Engineer: The target is a bacterial HTH cro/C1-type domain-containing protein, possibly just one domain of it: MSNDKEQVHNRIAVLRAERGVSRRALADALGVHYQTIGYLERGEYSPSLHLALRIAEHFEVPVEVVFSLTPFPRLGSTT

The starting design is a 66-residue minibinder: SSPSEDAAIIAMYDQMIADTKAEIAALKAMGADLDDGLYGRLYKLYKDDLEWLKEEKAAFVRARNQ

How does it sit?

Analyst: Every structure and binding effect we discuss is a computational prediction, not a measurement. On binder helix 1, M12 and M16 lie against the target's H33 to Q35 stretch, while D19 and E23 form salt bridges with target R42 and R23. On helix 2, L38, L42 and L45 cover target residues from A13 to S22. Binder D49 hydrogen-bonds to the backbone of target R23 and joins W52 and L53 around target Y34. Each variant is compared with the template, the best design so far.

Engineer: Binder T20 grazes target R23 and Y34, and L53 rests on that tyrosine. Should I expect T20R+L53I to leave binding intact, or change it?

Analyst: Change it, for the worse, in the prediction. The variant has no reliable placement, so contacts cannot show which replacement is responsible.

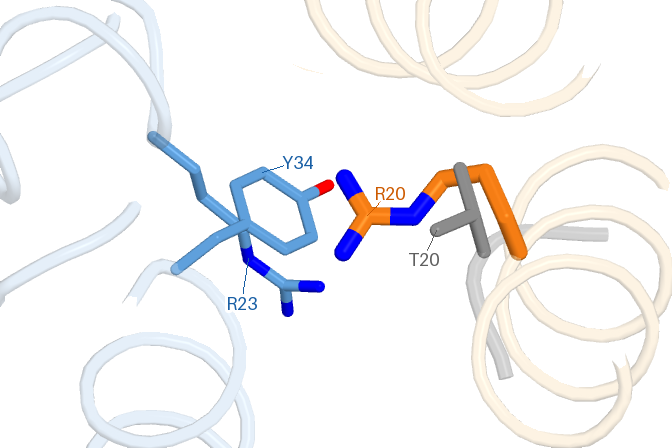
T20R overlaid on the template's pose near target R23 and Y34, with the old side chain gray, the new one orange and target residues blue. The close-ups each come from a single predicted structure, whose polar contacts are dashed; the discussion ignores those that don't recur across predictions.

Engineer: Binder L27 just reaches target L75. Is L27G a good idea or a bad one?

Analyst: Neither, really. Predicted binding holds steady, and the template stays. Glycine makes no lasting contact, while binder D19 and Y46 gain polar contacts with target R23. The leucine's light touch may matter little.

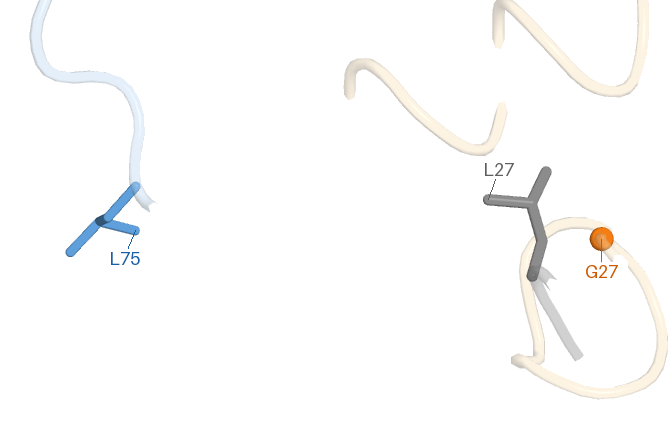
L27G beside target L75.

Engineer: Back to binder L53, against target Y34. Can the L53R variant out-bind the template?

Analyst: No, it is predicted to fall far short, with no dependable pose. A long, charged side chain probably suits this spot on the aromatic ring poorly.

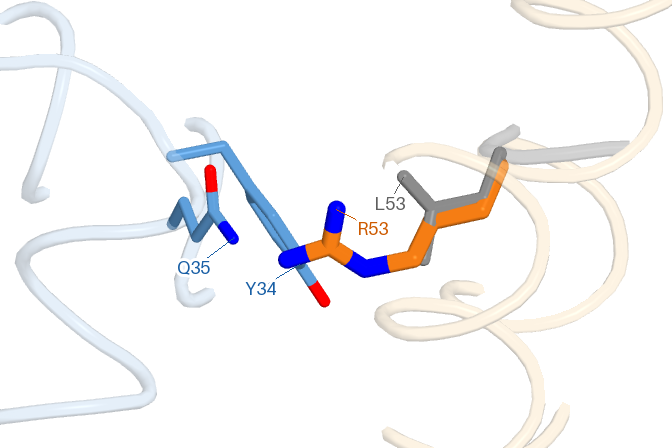
L53R overlaid on the template's pose, with target Y34 and Q35.

Engineer: Binder M12 leans on target H33, and A59 has no stable contact. Should M12N+A59K be avoided?

Analyst: No, it boosts predicted binding and becomes the template. N12 only brushes target Q35, K59 has no regular partner, and binder Y39 loses its packing against target L75. These contacts don't explain the gain.

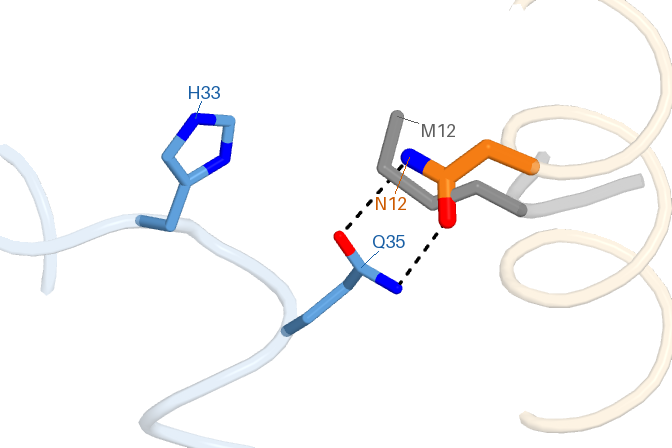
M12N with target H33 and Q35.

Engineer: Binder W52 lies against target R24 and Y34. Should I expect W52E to change binding?

Analyst: Expect it to stay about intact, so the template keeps W52. Glutamate contacts both residues, adding hydrogen bonds and a salt bridge to target R24. The pose shifts, giving binder N12 new contacts but breaking others, including binder E23's bridge to target R23. Gains and losses may cancel.

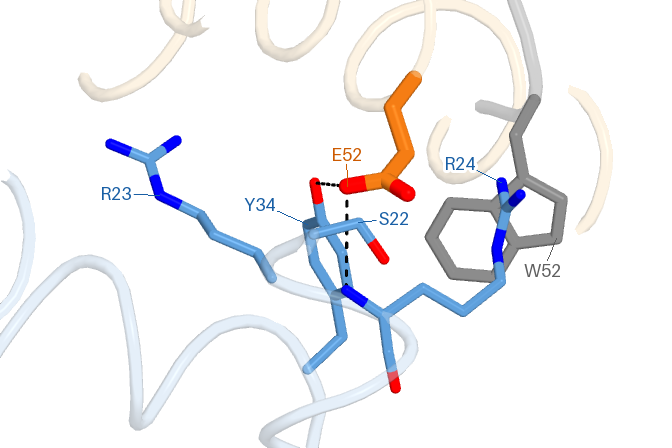
W52E with target S22, R23, R24 and Y34.

Engineer: Binder N12 brushes target Q35, and M30 has no lasting contact. N12M+M30A: good idea or bad?

Analyst: Bad idea; predicted binding drops. The restored methionine also only brushes Q35, and A30 stays out of steady contact. This hints that asparagine is preferable at 12, though M30A could be responsible.

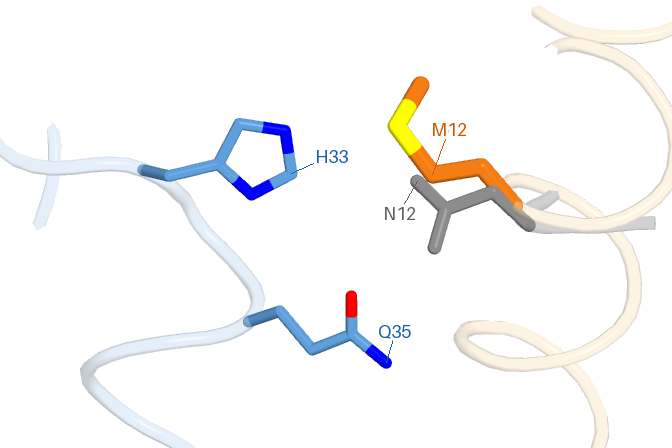
N12M with target H33 and Q35.

Engineer: In this template, binder T20 hydrogen-bonds to target Y34. Can the T20L variant bind more tightly?

Analyst: Yes, it is predicted to, and it becomes the template. Leucine lightly touches target R23 and Y34. Binder Y46 gains contacts with target R16 and R23, and binder Y39 regains target L75, although binder D49 loses its hydrogen bond to Y34. The benefit may come from how the surrounding interface settles.

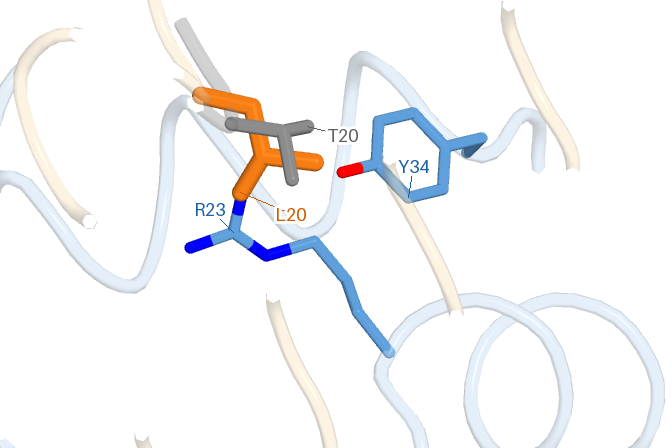
T20L with target R23 and Y34.

Engineer: Binder M16 sits against target Y34 and Q35, and L38 against target A17 and E18. Should M16L+L38F be avoided?

Analyst: Yes, computed binding drops. L16 keeps both partners, while F38 trades target E18 for V14. Binder L42 loses target A13, and binder Y46 loses target R16. The bulky ring may displace its neighbours, but neither replacement is isolated.

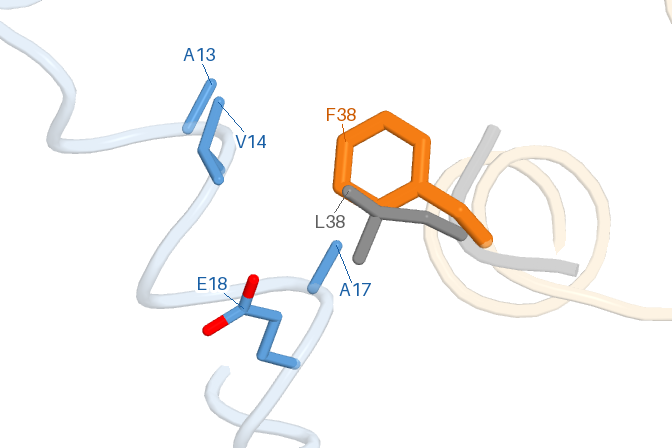
L38F with target A13, V14, A17 and E18.

Engineer: And L38H alone, at that same contact with target A17 and E18? Does it leave binding intact?

Analyst: It changes predicted binding for the worse. Histidine keeps E18 but loses A17, and binder Y46 stops packing against target R16. A polar ring probably covers the alanine less well than leucine does.

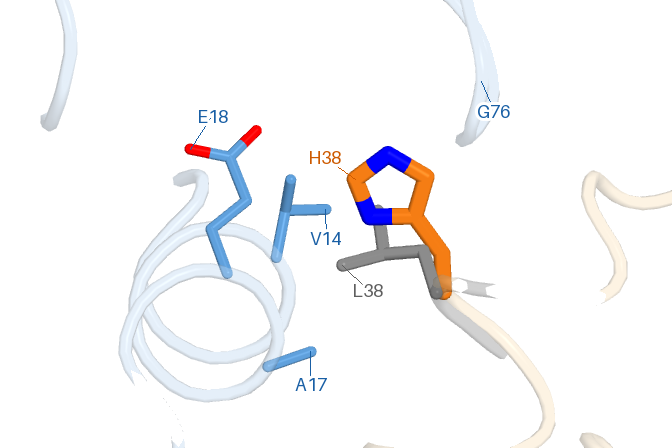
L38H with target V14, A17, E18 and G76.

Engineer: Binder Y46 hydrogen-bonds to target R16, R23 and E41 and lies against both arginines. Is Y46N a good idea?

Analyst: Good idea; predicted affinity rises, and this is the new template. Asparagine retains only the hydrogen bond to R16, so the contacts don't account for the gain. Perhaps a smaller polar residue fits more easily among these charged side chains.

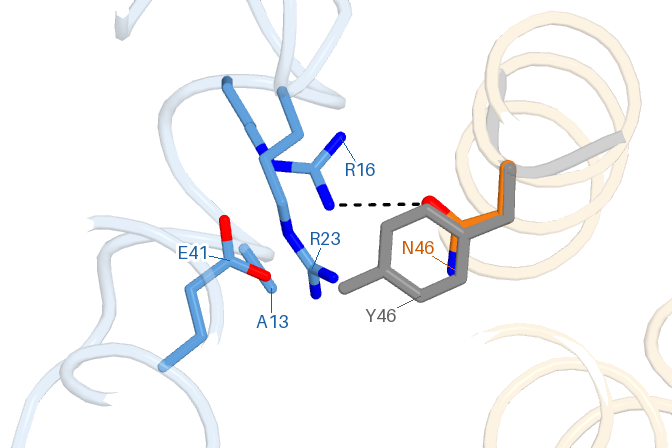
Y46N with target A13, R16, R23 and E41.

Engineer: Binder L53 still rests on target Y34. Can the L53M variant out-bind the template?

Analyst: No, its modelled binding falls short. Methionine also meets Y34, and binder D49 regains a hydrogen bond there, but D49 loses its packing against target R23 and its bond to the backbone of target R24. Leucine's shape may support that arrangement better.

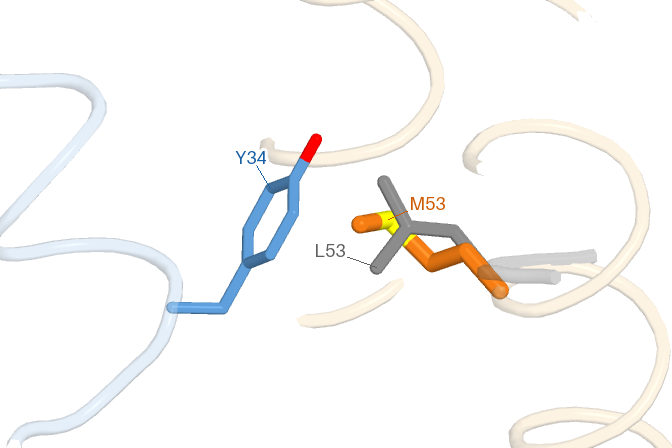
L53M beside target Y34.

Engineer: Binder L38 now covers target V14, A17 and E18. Should L38S be avoided?

Analyst: Yes, predicted binding drops. Serine hardly reaches A17 and E18, binder N46 loses its bond to target R16, and binder D49 loses packing against target R23. Serine seems too small and polar for this patch.

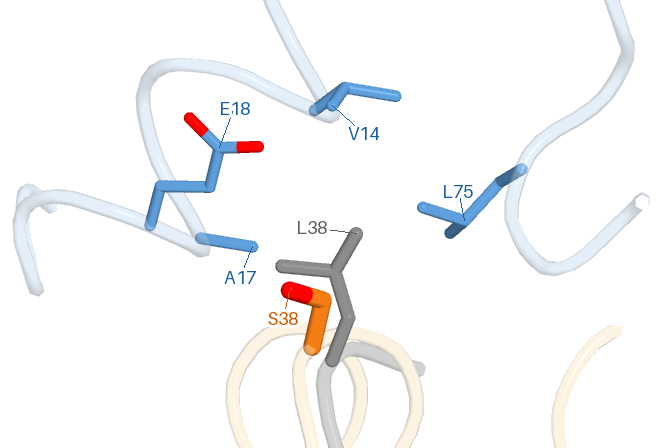
L38S with target V14, A17, E18 and L75.

Engineer: With binder L38 on that patch and L45 along target G20, V21 and S22, should I expect L38H+L45R to change binding?

Analyst: Yes, expect a large change for the worse, with no trustworthy pose. L38H was already unfavorable in an earlier template. Arginine may add to the harm by crowding the target loop, but it is not tried alone.

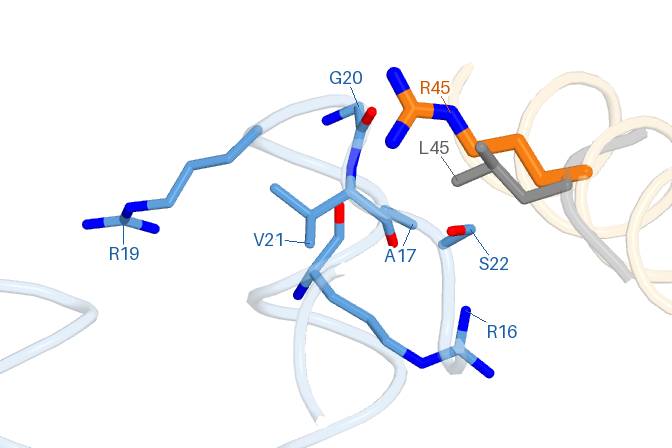
L45R overlaid on the template's pose, with target R16, A17, R19, G20, V21 and S22.

Engineer: Binder W52 spans target R24 and Y34. W52Y: good idea or bad?

Analyst: Bad idea; computed binding weakens. Tyrosine keeps R24 but loses Y34. Since glutamate reached both and tied an earlier template, engaging both partners may matter more than being aromatic.

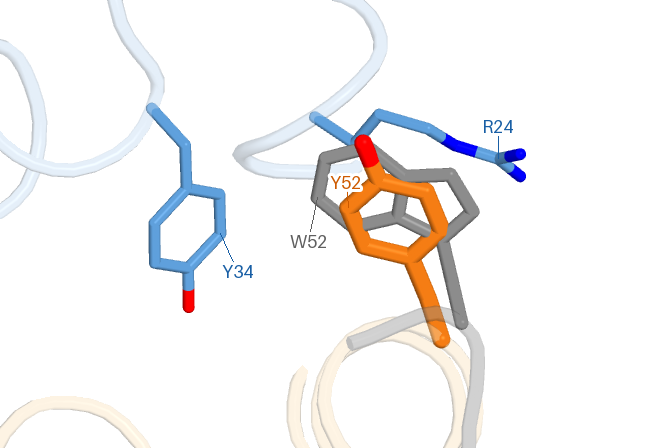
W52Y with target R24 and Y34.

Engineer: Binder D19 forms a salt bridge with target R42, and L38 covers target V14, A17 and E18. Can D19S+L38Q beat the template?

Analyst: No, it falls far short in predicted binding. S19 loses the bridge, and Q38 only skims the patch and target L75. Binder N46 loses its bond to target R16, and binder D49 its bond to the backbone of target R24. Weakening two separate anchors probably compounds the damage, though their shares are unknown.

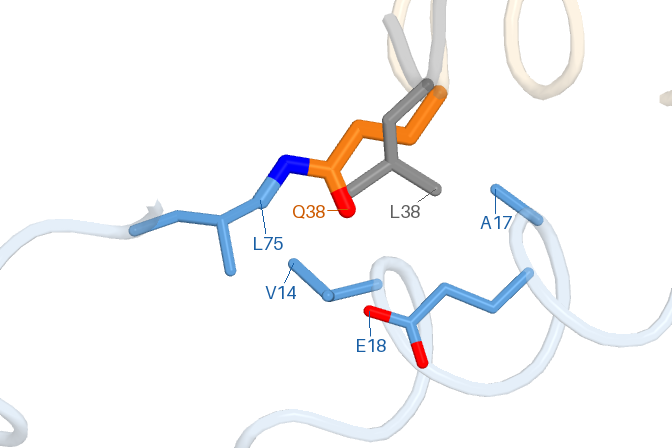
L38Q with target V14, A17, E18 and L75.

Engineer: Binder M16 lies across target H33, Y34 and Q35. Should M16Y be avoided?

Analyst: Yes, modelled binding drops. Tyrosine gains a hydrogen bond to Q35 but gives up the other two, and binder L42 loses target A17. Flexible methionine probably follows this surface better than a rigid ring.

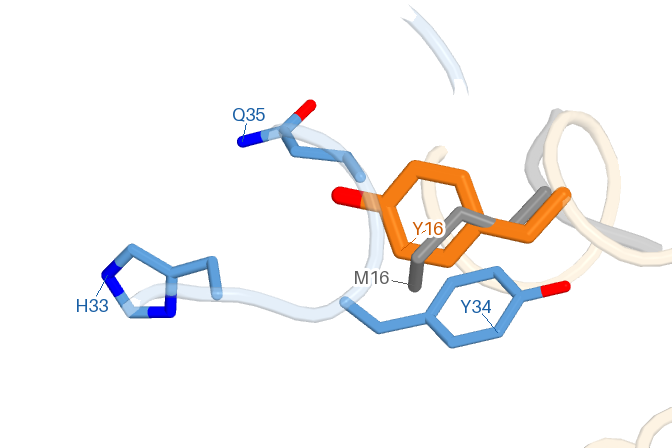
M16Y with target H33, Y34 and Q35.

Engineer: Binder L20 grazes target R23 and Y34. Binder E23 bridges to target R23 and R42, near the like charge of target E41. Will L20S+E23D leave binding intact?

Analyst: It is predicted to change for the worse. S20 has no lasting contact, and D23 keeps both bridges but no longer packs against R42. Binder D49 also loses its bond to the backbone of target R24. Either shorter side chain could be the cause.

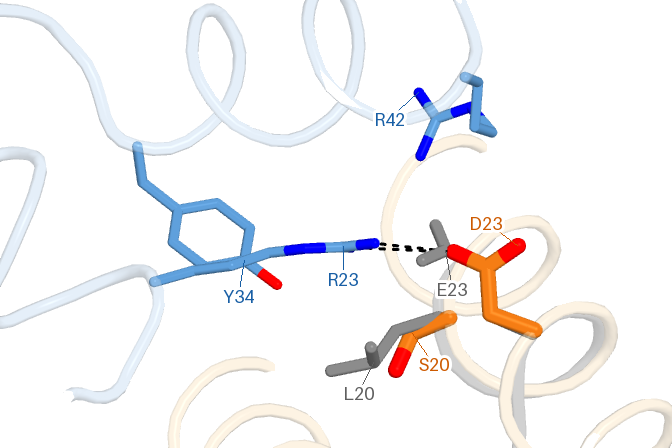
L20S+E23D with target R23, Y34 and R42.

Engineer: Binder D49 hydrogen-bonds to the backbone of target R23 and R24, and lies against target R23 and Y34. Is D49E a good idea or a bad one?

Analyst: Bad idea; predicted binding drops sharply. Yet glutamate keeps the same contacts. Binder M16 loses target H33, binder L45 trades target S22 for A17, and binder N12 gains a bond to target Q35. The extra methylene may push the helices out of position, though the contacts hardly explain so large a loss.

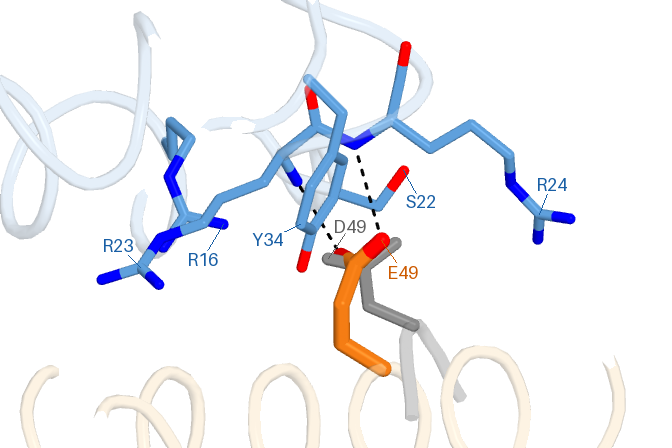
D49E with target R16, S22, R23, R24 and Y34.

Engineer: Which design is best overall?

Analyst: The one carrying M12N+T20L+Y46N+A59K, which has a confidently modelled interface and is predicted to bind far better than the start: SSPSEDAAIIANYDQMIADLKAEIAALKAMGADLDDGLYGRLYKLNKDDLEWLKEEKAKFVRARNQ

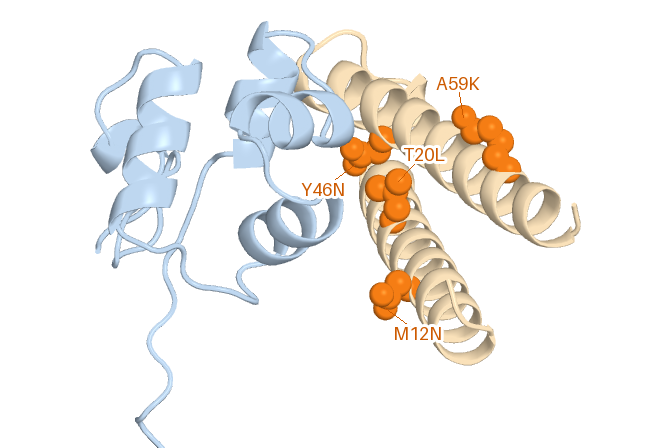
The final complex, with the target pale blue, the binder pale orange and side chains that differ from the start as orange spheres.

Engineer: So what does this target want from a binder?

Analyst: The predictions favor leucines at binder 38, 42 and 45 along the target's A13 to S22 stretch. Around target Y34, they favor flexible methionine at 16, leucine at 53, and a residue at 52 that also reaches target R24, either tryptophan or glutamate. Acidic binder D19 and E23 meet target R42, with E23 also reaching R23, and a short aspartate at 49 holds the target backbone. Leucine at 20 and asparagine at 46 each help despite modest direct contacts, while N12 and K59 are supported only as a pair.

They disfavor polar residues at 38, arginine or methionine at 53, tyrosine at 16 or 52, and a longer acid at 49. On this surface, size and fit appear to count for more than additional hydrogen bonds.